# An antibody Fv against a bacterial AlpA family phage regulatory protein

The starting design was an antibody Fv whose heavy chain (HC) and light chain (LC) sat together over a largely basic surface of a bacterial AlpA family phage regulatory protein. All structures here were modelled, and the binding outcomes were predicted from them rather than measured.

Target: MAQRKPSFPEFGFVRLPQILACIPICESAWWEGCRTGRYPKPVKLGPRTTAWRVEDIRELIERLGNGEANVR

Starting design: VH: QVQLVQSGAEVKKPGASVKVSCKASGYTFTKYDMNWVRQAPRQGLEWMGMIIPETGWTRYAQKFKDRVTMTRDTSTSTVYMELSSLRSEDTAVYYCARMISDKDSDEPSGYWGQGTLVTVSS VL: DIVMTQTPLSLSVTPGQPASISCRSSESLLDDDDDNDLYWYLHKPGQPPQLLIYLASNRFSGVPDRFSGSGSGTDFTLKISRVEAEDVGVYYCMQALEFPVTFGGGTKVEIK

A model of the two together, with the target as the first chain:
Amino acid sequence: MAQRKPSFPEFGFVRLPQILACIPICESAWWEGCRTGRYPKPVKLGPRTTAWRVEDIRELIERLGNGEANVR
Amino acid sequence: QVQLVQSGAEVKKPGASVKVSCKASGYTFTKYDMNWVRQAPRQGLEWMGMIIPETGWTRYAQKFKDRVTMTRDTSTSTVYMELSSLRSEDTAVYYCARMISDKDSDEPSGYWGQGTLVTVSS
Amino acid sequence: DIVMTQTPLSLSVTPGQPASISCRSSESLLDDDDDNDLYWYLHKPGQPPQLLIYLASNRFSGVPDRFSGSGSGTDFTLKISRVEAEDVGVYYCMQALEFPVTFGGGTKVEIK
């Protein structure tokens, strides 16, 4: 099986499993945060494919690391 | 139970606009995408577009992109589809549907509103 | 856009006899998770479309086991083992692999 992307690309989009590998919370907590505005909002790359812009996720990780945001 | 209840039938003249509403209940409105599909008389089913209720993000079929606007109101769990510059060939039954589940979700989805007949005639 | 082609355009079936409907897509519907993003619907006049089969072969909740879906890639089949009067209507296949979502042209099933 050919791998088209490494674990977390520098540009582009990531799906939920890739995010949860970097931000260790449960899926329901992630969706709750998206709903309330704590976490970035997704886009659709296809009818069944929800994804987040990598730069939005990087920005969140940076804020979490600097003590400027929280997970729940 | 999941329910999608649409606004009533409408009669419009060519050139007008129509806005159809779809009120959702029985599930967490913001967790699932909403699609709009129409069927003209004696025709098949035609996908018009979708909205992510969480964000308002939309994707439209190319055929409609200049004339359709999909919006939502999360406080009332309602999505809207507005079609402008109506023509007689826009006469159809319009459905909202929670019909596609994400790859990263376990739940299949096949819930449709009752349909809204929009008739465009001079 | 992915074109969905259904055959036949119509079927007239004696009650209790089997029916088979074919759907062919212009591109493979196999996604990266090895699911075929193919759905079957029944549309009866005056009612919304009813989901029968999701991801090519899985029956949706409440759908009788006389309905089955099979196939992979570009060729898919819906089978009804014993057609009943309530099965009359127009059957559609739908792909959800890529935007725009597209439907087949429909297969009308009637009782003779």

Numbering runs sequentially along each chain, without an antibody scheme. Binder residues carry HC or LC; all others belong to the target.

Target Arg48 lay between the chains, salt-bridged to LC Asp31 and LC Asp37, hydrogen-bonded to LC Tyr39 and flanked by HC Ile100 and LC Ala96. Lys44 paired with HC Asp33 and HC Asp102, and Arg15 with HC Asp104 and LC Asp33. LC Phe99 lay along Lys44, Gly46 and Pro47, while HC Glu54 reached the helical Arg35. Each step mutated the parent, meaning the best design so far.

## Step 1: Valine in place of HC Trp57, aspartate in place of HC Lys103

These mutations produced predicted binding equivalent to the parent's, and neither was kept. HC Asp103 turned a like-charge encounter with Arg15 into a salt bridge, but LC Asp33 lost its own bridge to that arginine. The valine touched Lys41 instead of Val43 and Lys44. Gains and losses may have cancelled.

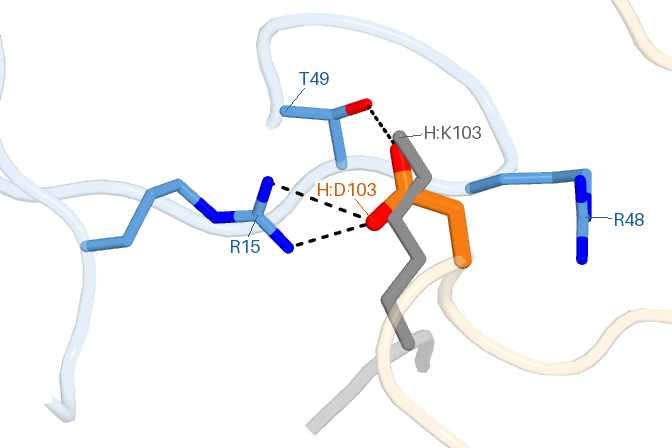
Aspartate in place of HC Lys103 near Arg15, Arg48 and Thr49, with the old side chain gray, the new one orange and target residues blue. These views use one predicted model apiece and draw its polar contacts as dashes; a bond that most other predictions lack is treated as absent in the text.

## Step 2: Arginine in place of both HC Lys103 and LC Asp37

The binder received two arginines, and its predicted grip loosened greatly. No reliable docked arrangement emerged, and the pair was dropped. Reversing the charge of LC Asp37 plausibly turned its attraction to Arg48 into repulsion, though the other arginine, at a position near Arg15, may have contributed.

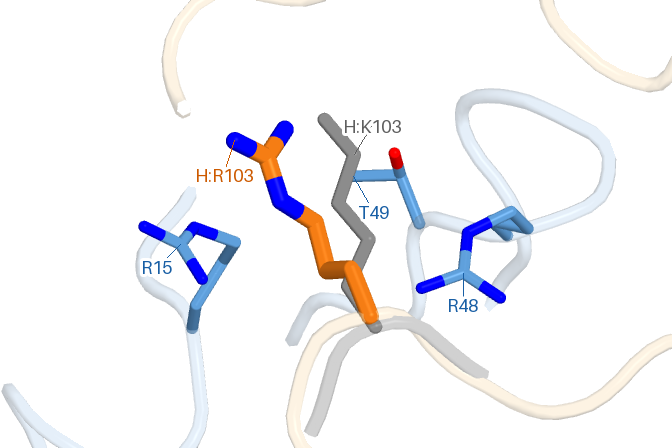
Arginine in place of HC Lys103, with Arg15, Arg48 and Thr49.

## Step 3: Phenylalanine in place of LC Leu55

Phenylalanine was predicted to make binding neither stronger nor weaker, so the parent stood. The ring rested against Arg48, which leucine had only grazed. However, the hydrogen bond from LC Tyr39 to Arg48 and the bridge from LC Asp33 to Arg15 disappeared, perhaps offsetting the extra packing.

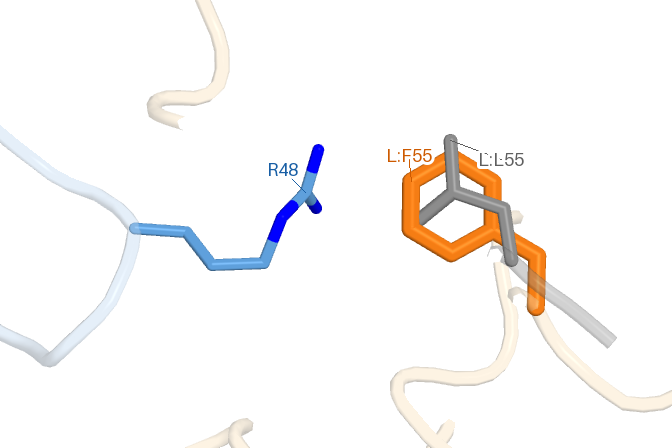
Phenylalanine in place of LC Leu55, beside Arg48.

## Step 4: Glycine in place of LC Asp37, arginine in place of LC Ala96

Computed binding by this variant trailed the parent's by a wide margin, and it was discarded. Both original residues had touched Arg48; the mutant could not be placed with confidence. As in step 2, an acid was removed and a positive charge added near Arg48, suggesting an electrostatic penalty, although arginine's bulk could also have mattered.

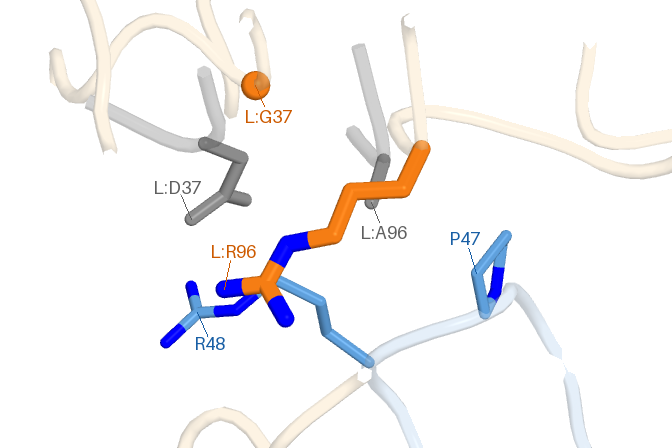
Arginine in place of LC Ala96 and glycine in place of LC Asp37, with Pro47 and Arg48.

## Step 5: Glutamate in place of HC Ser101

The glutamate form performed on a par with the parent in the predictions and was not retained. It preserved the backbone hydrogen bond to Arg48 and added a salt bridge. With two acidic partners already, that arginine may have had little to gain from another.

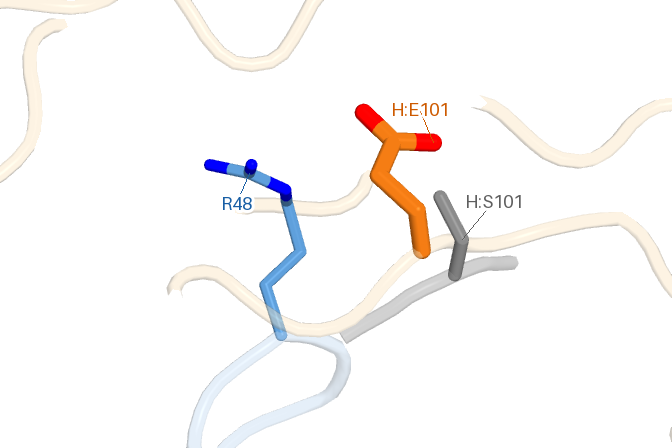
Glutamate in place of HC Ser101, beside Arg48.

## Step 6: Proline in place of HC Asp33, methionine in place of LC Leu55

This pair gave much the same modelled binding as the parent and was set aside. Proline gave up the salt bridge to Lys44, while methionine settled against Arg48. Lys44 still had HC Asp102 as a partner, which may have softened the loss.

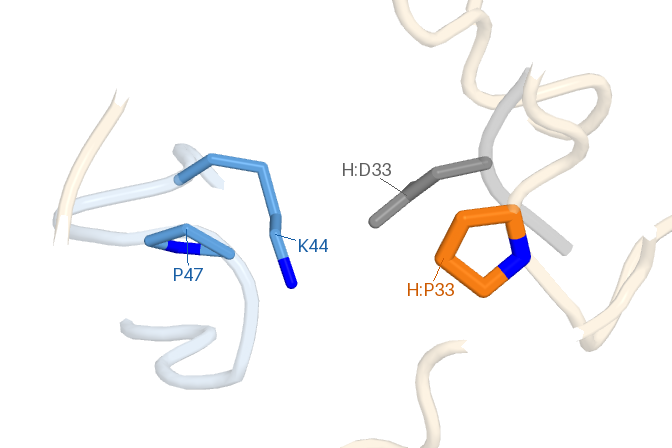
Proline in place of HC Asp33, with Lys44 and Pro47.

## Step 7: Glutamate in place of HC Trp57, leucine in place of LC Val101

Both chains were altered, and the expected grip stayed as it was, as did the parent. Glutamate lost tryptophan's packing against Val43 and Lys44, while leucine maintained the contact with Pro47. Elsewhere, HC Lys31 reached Glu27 and Trp31, and HC Glu54 met Cys34, possibly compensating.

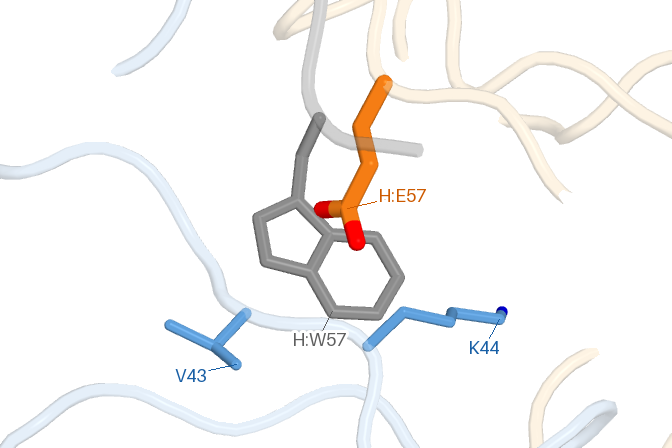
Glutamate in place of HC Trp57, with Val43 and Lys44.

## Step 8: Isoleucine in place of LC Asp33

Isoleucine had no appreciable effect on predicted binding and was not adopted. It surrendered the salt bridge to Arg15 and found no lasting contact of its own. HC Asp104 still paired with Arg15, so the second bridge appeared dispensable.

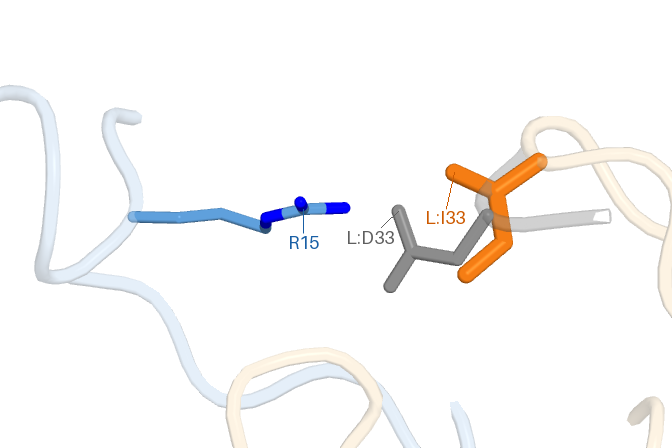
Isoleucine in place of LC Asp33, near Arg15.

## Step 9: Isoleucine in place of LC Leu97

Modelled binding by this variant resembled that of the parent, which remained in place. Either isomer only brushed Pro47, so moving the side chain's branch point changed little at the interface.

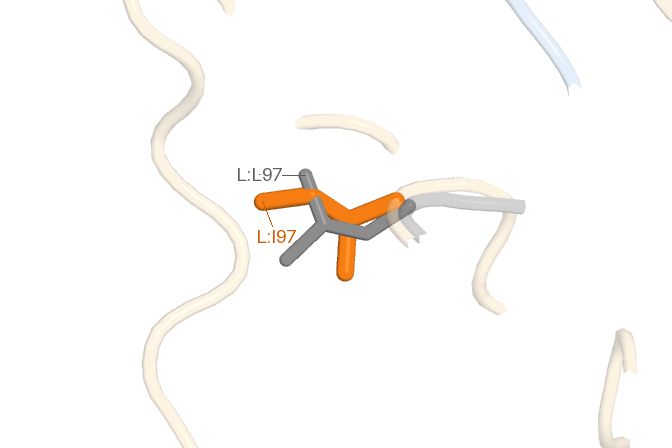
Isoleucine in place of LC Leu97, with no target residue close enough to draw.

## Step 10: Tyrosine in place of HC Ser101, aspartate in place of HC Lys103

This form was predicted to perform worse than the parent and was dropped. Tyrosine added packing against Arg48. The aspartate bridged to Arg48 this time, instead of Arg15, and lacked lysine's backbone hydrogen bond. LC Tyr39 also let go of Arg48, LC Asp33 of Arg15, and HC Asp104 of Pro17. The disturbed network probably cost more than the new contacts returned.

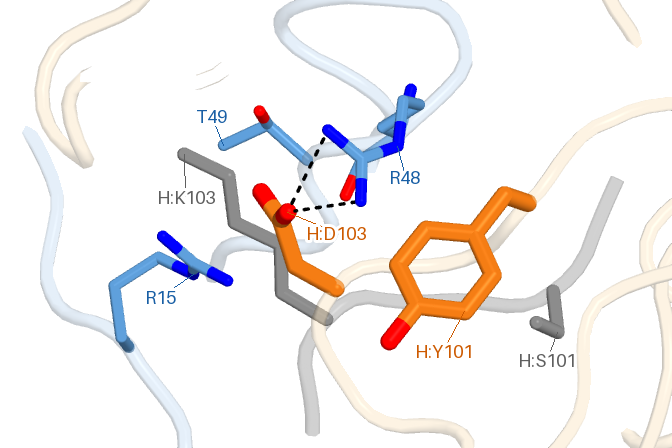
Aspartate in place of HC Lys103 and tyrosine in place of HC Ser101, with Arg15, Arg48 and Thr49.

## Step 11: Glutamine in place of HC Asp102

Glutamine yielded computed binding equivalent to the parent's and was not kept. The salt bridge to Lys44 became a hydrogen bond, and the neutral amide also bonded to Thr50 and the backbone of Pro47. These contacts, with packing against Arg48, apparently stood in for the charge.

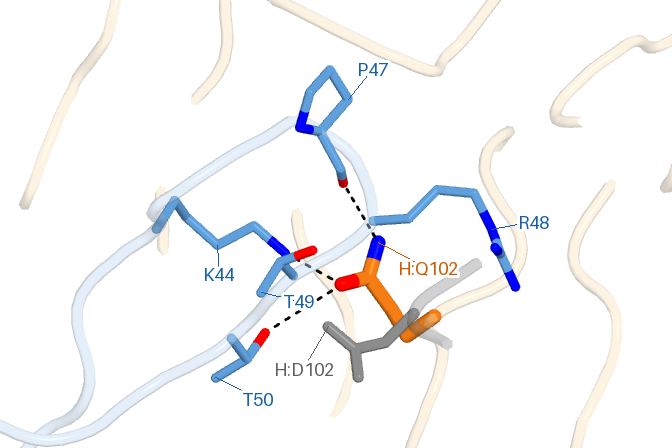
Glutamine in place of HC Asp102, with Lys44, Pro47, Arg48 and Thr50.

## Step 12: Tyrosine in place of HC Ser101

The binder took the tyrosine alone, and its predicted grip was essentially unchanged, so serine stayed. The ring lay against Arg48 with the backbone hydrogen bond intact. The setback in step 10 therefore seemed to need HC Asp103, perhaps in combination with the tyrosine, since that aspartate had been tolerated in step 1.

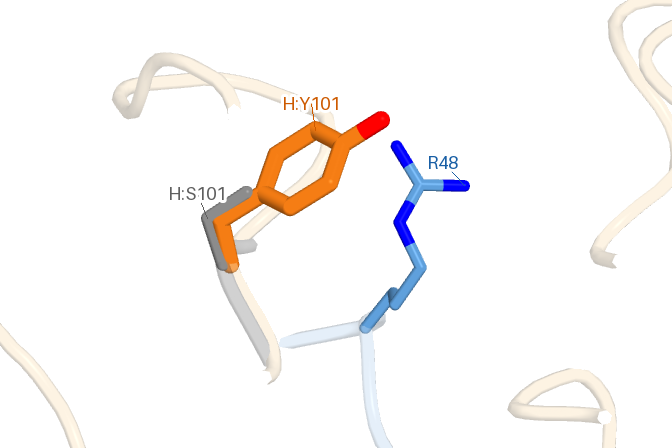
Tyrosine in place of HC Ser101, beside Arg48.

## Step 13: Tryptophan in place of HC Ile100

Tryptophan left expected binding neither stronger nor weaker and was passed over. It covered Pro47 and Arg48 as isoleucine had, adding a hydrogen bond to the Pro47 backbone. The contacts did not explain why this brought no benefit.

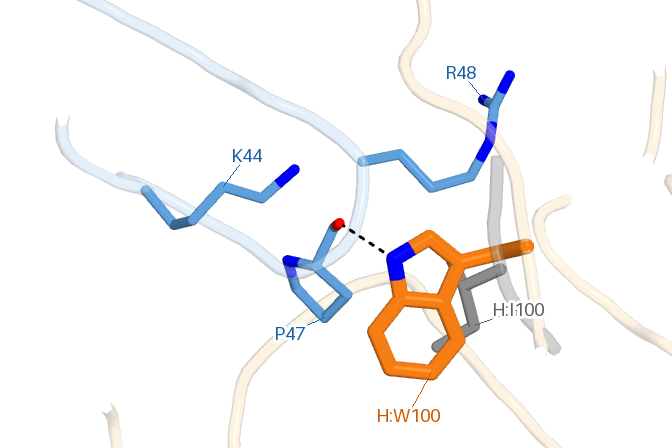
Tryptophan in place of HC Ile100, with Lys44, Pro47 and Arg48.

## Step 14: Methionine in place of HC Glu54

Predicted binding by the methionine variant surpassed the parent's, and it became the new parent. Glutamate had leaned on Arg35 without forming a salt bridge. Methionine kept that contact and extended to Trp31 and Cys34, while HC Asp102 gained packing against Thr50. A flexible, nonpolar side chain probably suited this helical patch better than a carboxylate, which is costly to strip of water.

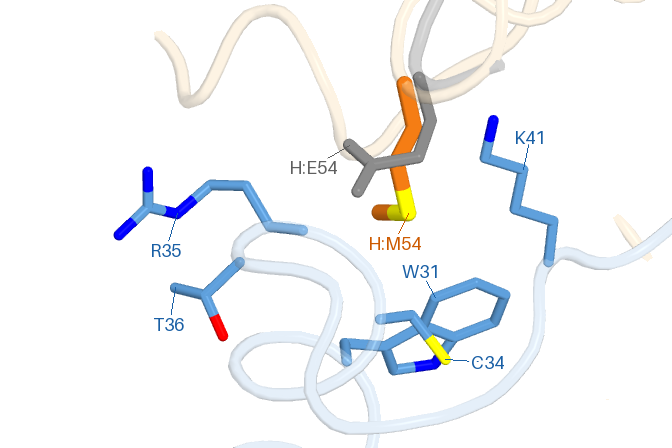
Methionine in place of HC Glu54, with Trp31, Cys34, Arg35 and Lys41.

## Step 15: Tryptophan in place of LC Phe99

The tryptophan form performed better than the parent in the predictions and was carried forward with HC Met54. The larger ring retained Lys44, Gly46 and Pro47 and added Leu45. Glycine leaves the backbone accessible, so a broad indole plausibly covered this strand more fully. Elsewhere, HC Lys103 gained a hydrogen bond to Thr49, and HC Ile52 lost contact with Val43.

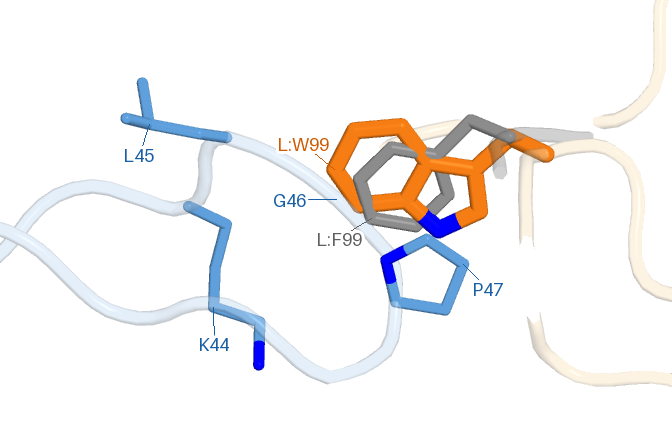
Tryptophan in place of LC Phe99, with Lys44, Leu45, Gly46 and Pro47.

## Step 16: Tryptophan in place of HC Thr30, arginine in place of HC Lys31

Together these mutations produced tighter predicted binding than the parent, and both were kept. Threonine had scarcely reached Arg35, and lysine had only skimmed target Trp31. HC Trp30 now lay against both, while HC Arg31 contacted target Trp31 and formed a salt bridge with Glu27. Aromatic packing and charge pairing were each plausible contributors, but neither mutation was tested alone.

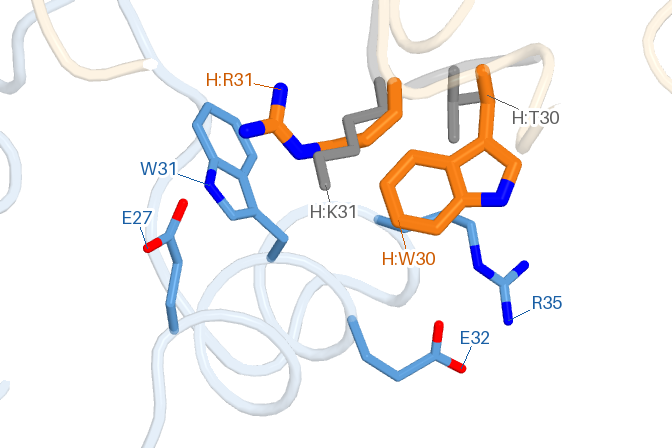
Tryptophan in place of HC Thr30 and arginine in place of HC Lys31, with target Glu27, Trp31, Glu32 and Arg35.

## Step 17: Glutamate in place of LC Asp32

The acidic side chain was lengthened, and the modelled grip remained about the same, so the parent was retained. Glutamate formed a salt bridge with Arg15, where aspartate had made no consistent contact. As in step 5, another acid for an already paired arginine seemed to add little.

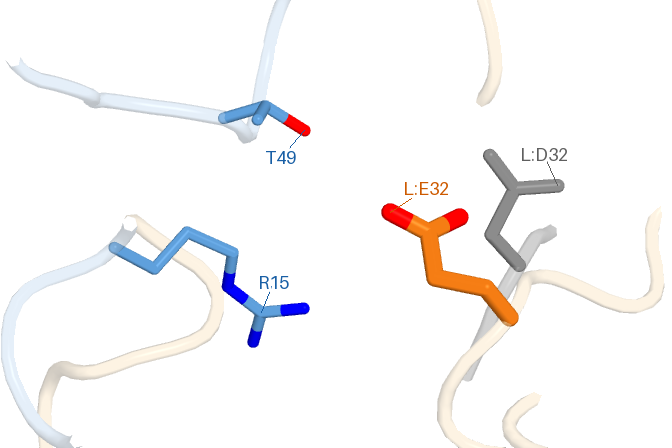
Glutamate in place of LC Asp32, with Arg15 and Thr49.

## The final design: HC Trp30, HC Arg31, HC Met54 and LC Trp99

The best design came from step 16 and carried these four mutations. It was predicted to bind far better than the starting Fv, with a confidently modelled interface.

Final design: VH: QVQLVQSGAEVKKPGASVKVSCKASGYTFWRYDMNWVRQAPRQGLEWMGMIIPMTGWTRYAQKFKDRVTMTRDTSTSTVYMELSSLRSEDTAVYYCARMISDKDSDEPSGYWGQGTLVTVSS VL: DIVMTQTPLSLSVTPGQPASISCRSSESLLDDDDDNDLYWYLHKPGQPPQLLIYLASNRFSGVPDRFSGSGSGTDFTLKISRVEAEDVGVYYCMQALEWPVTFGGGTKVEIK

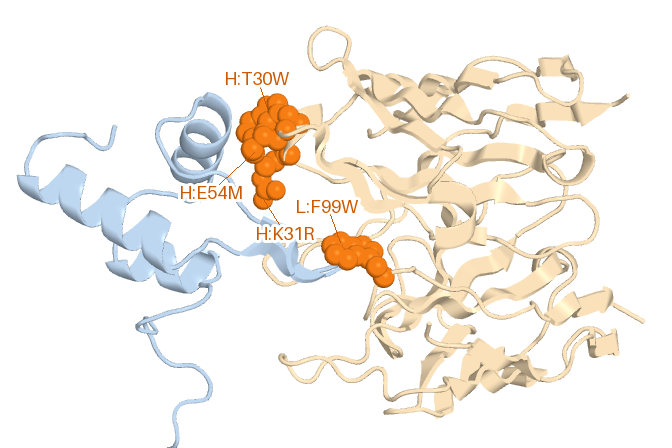
The whole final complex, with the target pale blue, the binder pale orange and side chains that differ from the start as orange spheres.

## What this target wants from a binder

The predictions favored an acidic, polar setting for Arg48, supplied by LC Asp31, LC Asp37 and LC Tyr39, with the small LC Ala96 alongside and backbone hydrogen bonds from HC Ser101 and HC Lys103. Lys44 was served by HC Asp33 and HC Asp102, and Arg15 by HC Asp104 and LC Asp33, although each could spare one salt bridge.

The predicted gains came from fuller coverage around that charged core. The helical patch at target Trp31, Cys34 and Arg35 favored nonpolar methionine at HC 54 and, as a pair, tryptophan at HC 30 with arginine at HC 31 reaching Glu27. The stretch from Lys44 to Pro47 favored a broad aromatic ring at LC 99.

The changes to avoid were removing LC Asp37 while adding positive charge near Arg48 and, less severely, combining HC Tyr101 with HC Asp103. Extra acids or packing around the already engaged arginines brought no predicted advantage.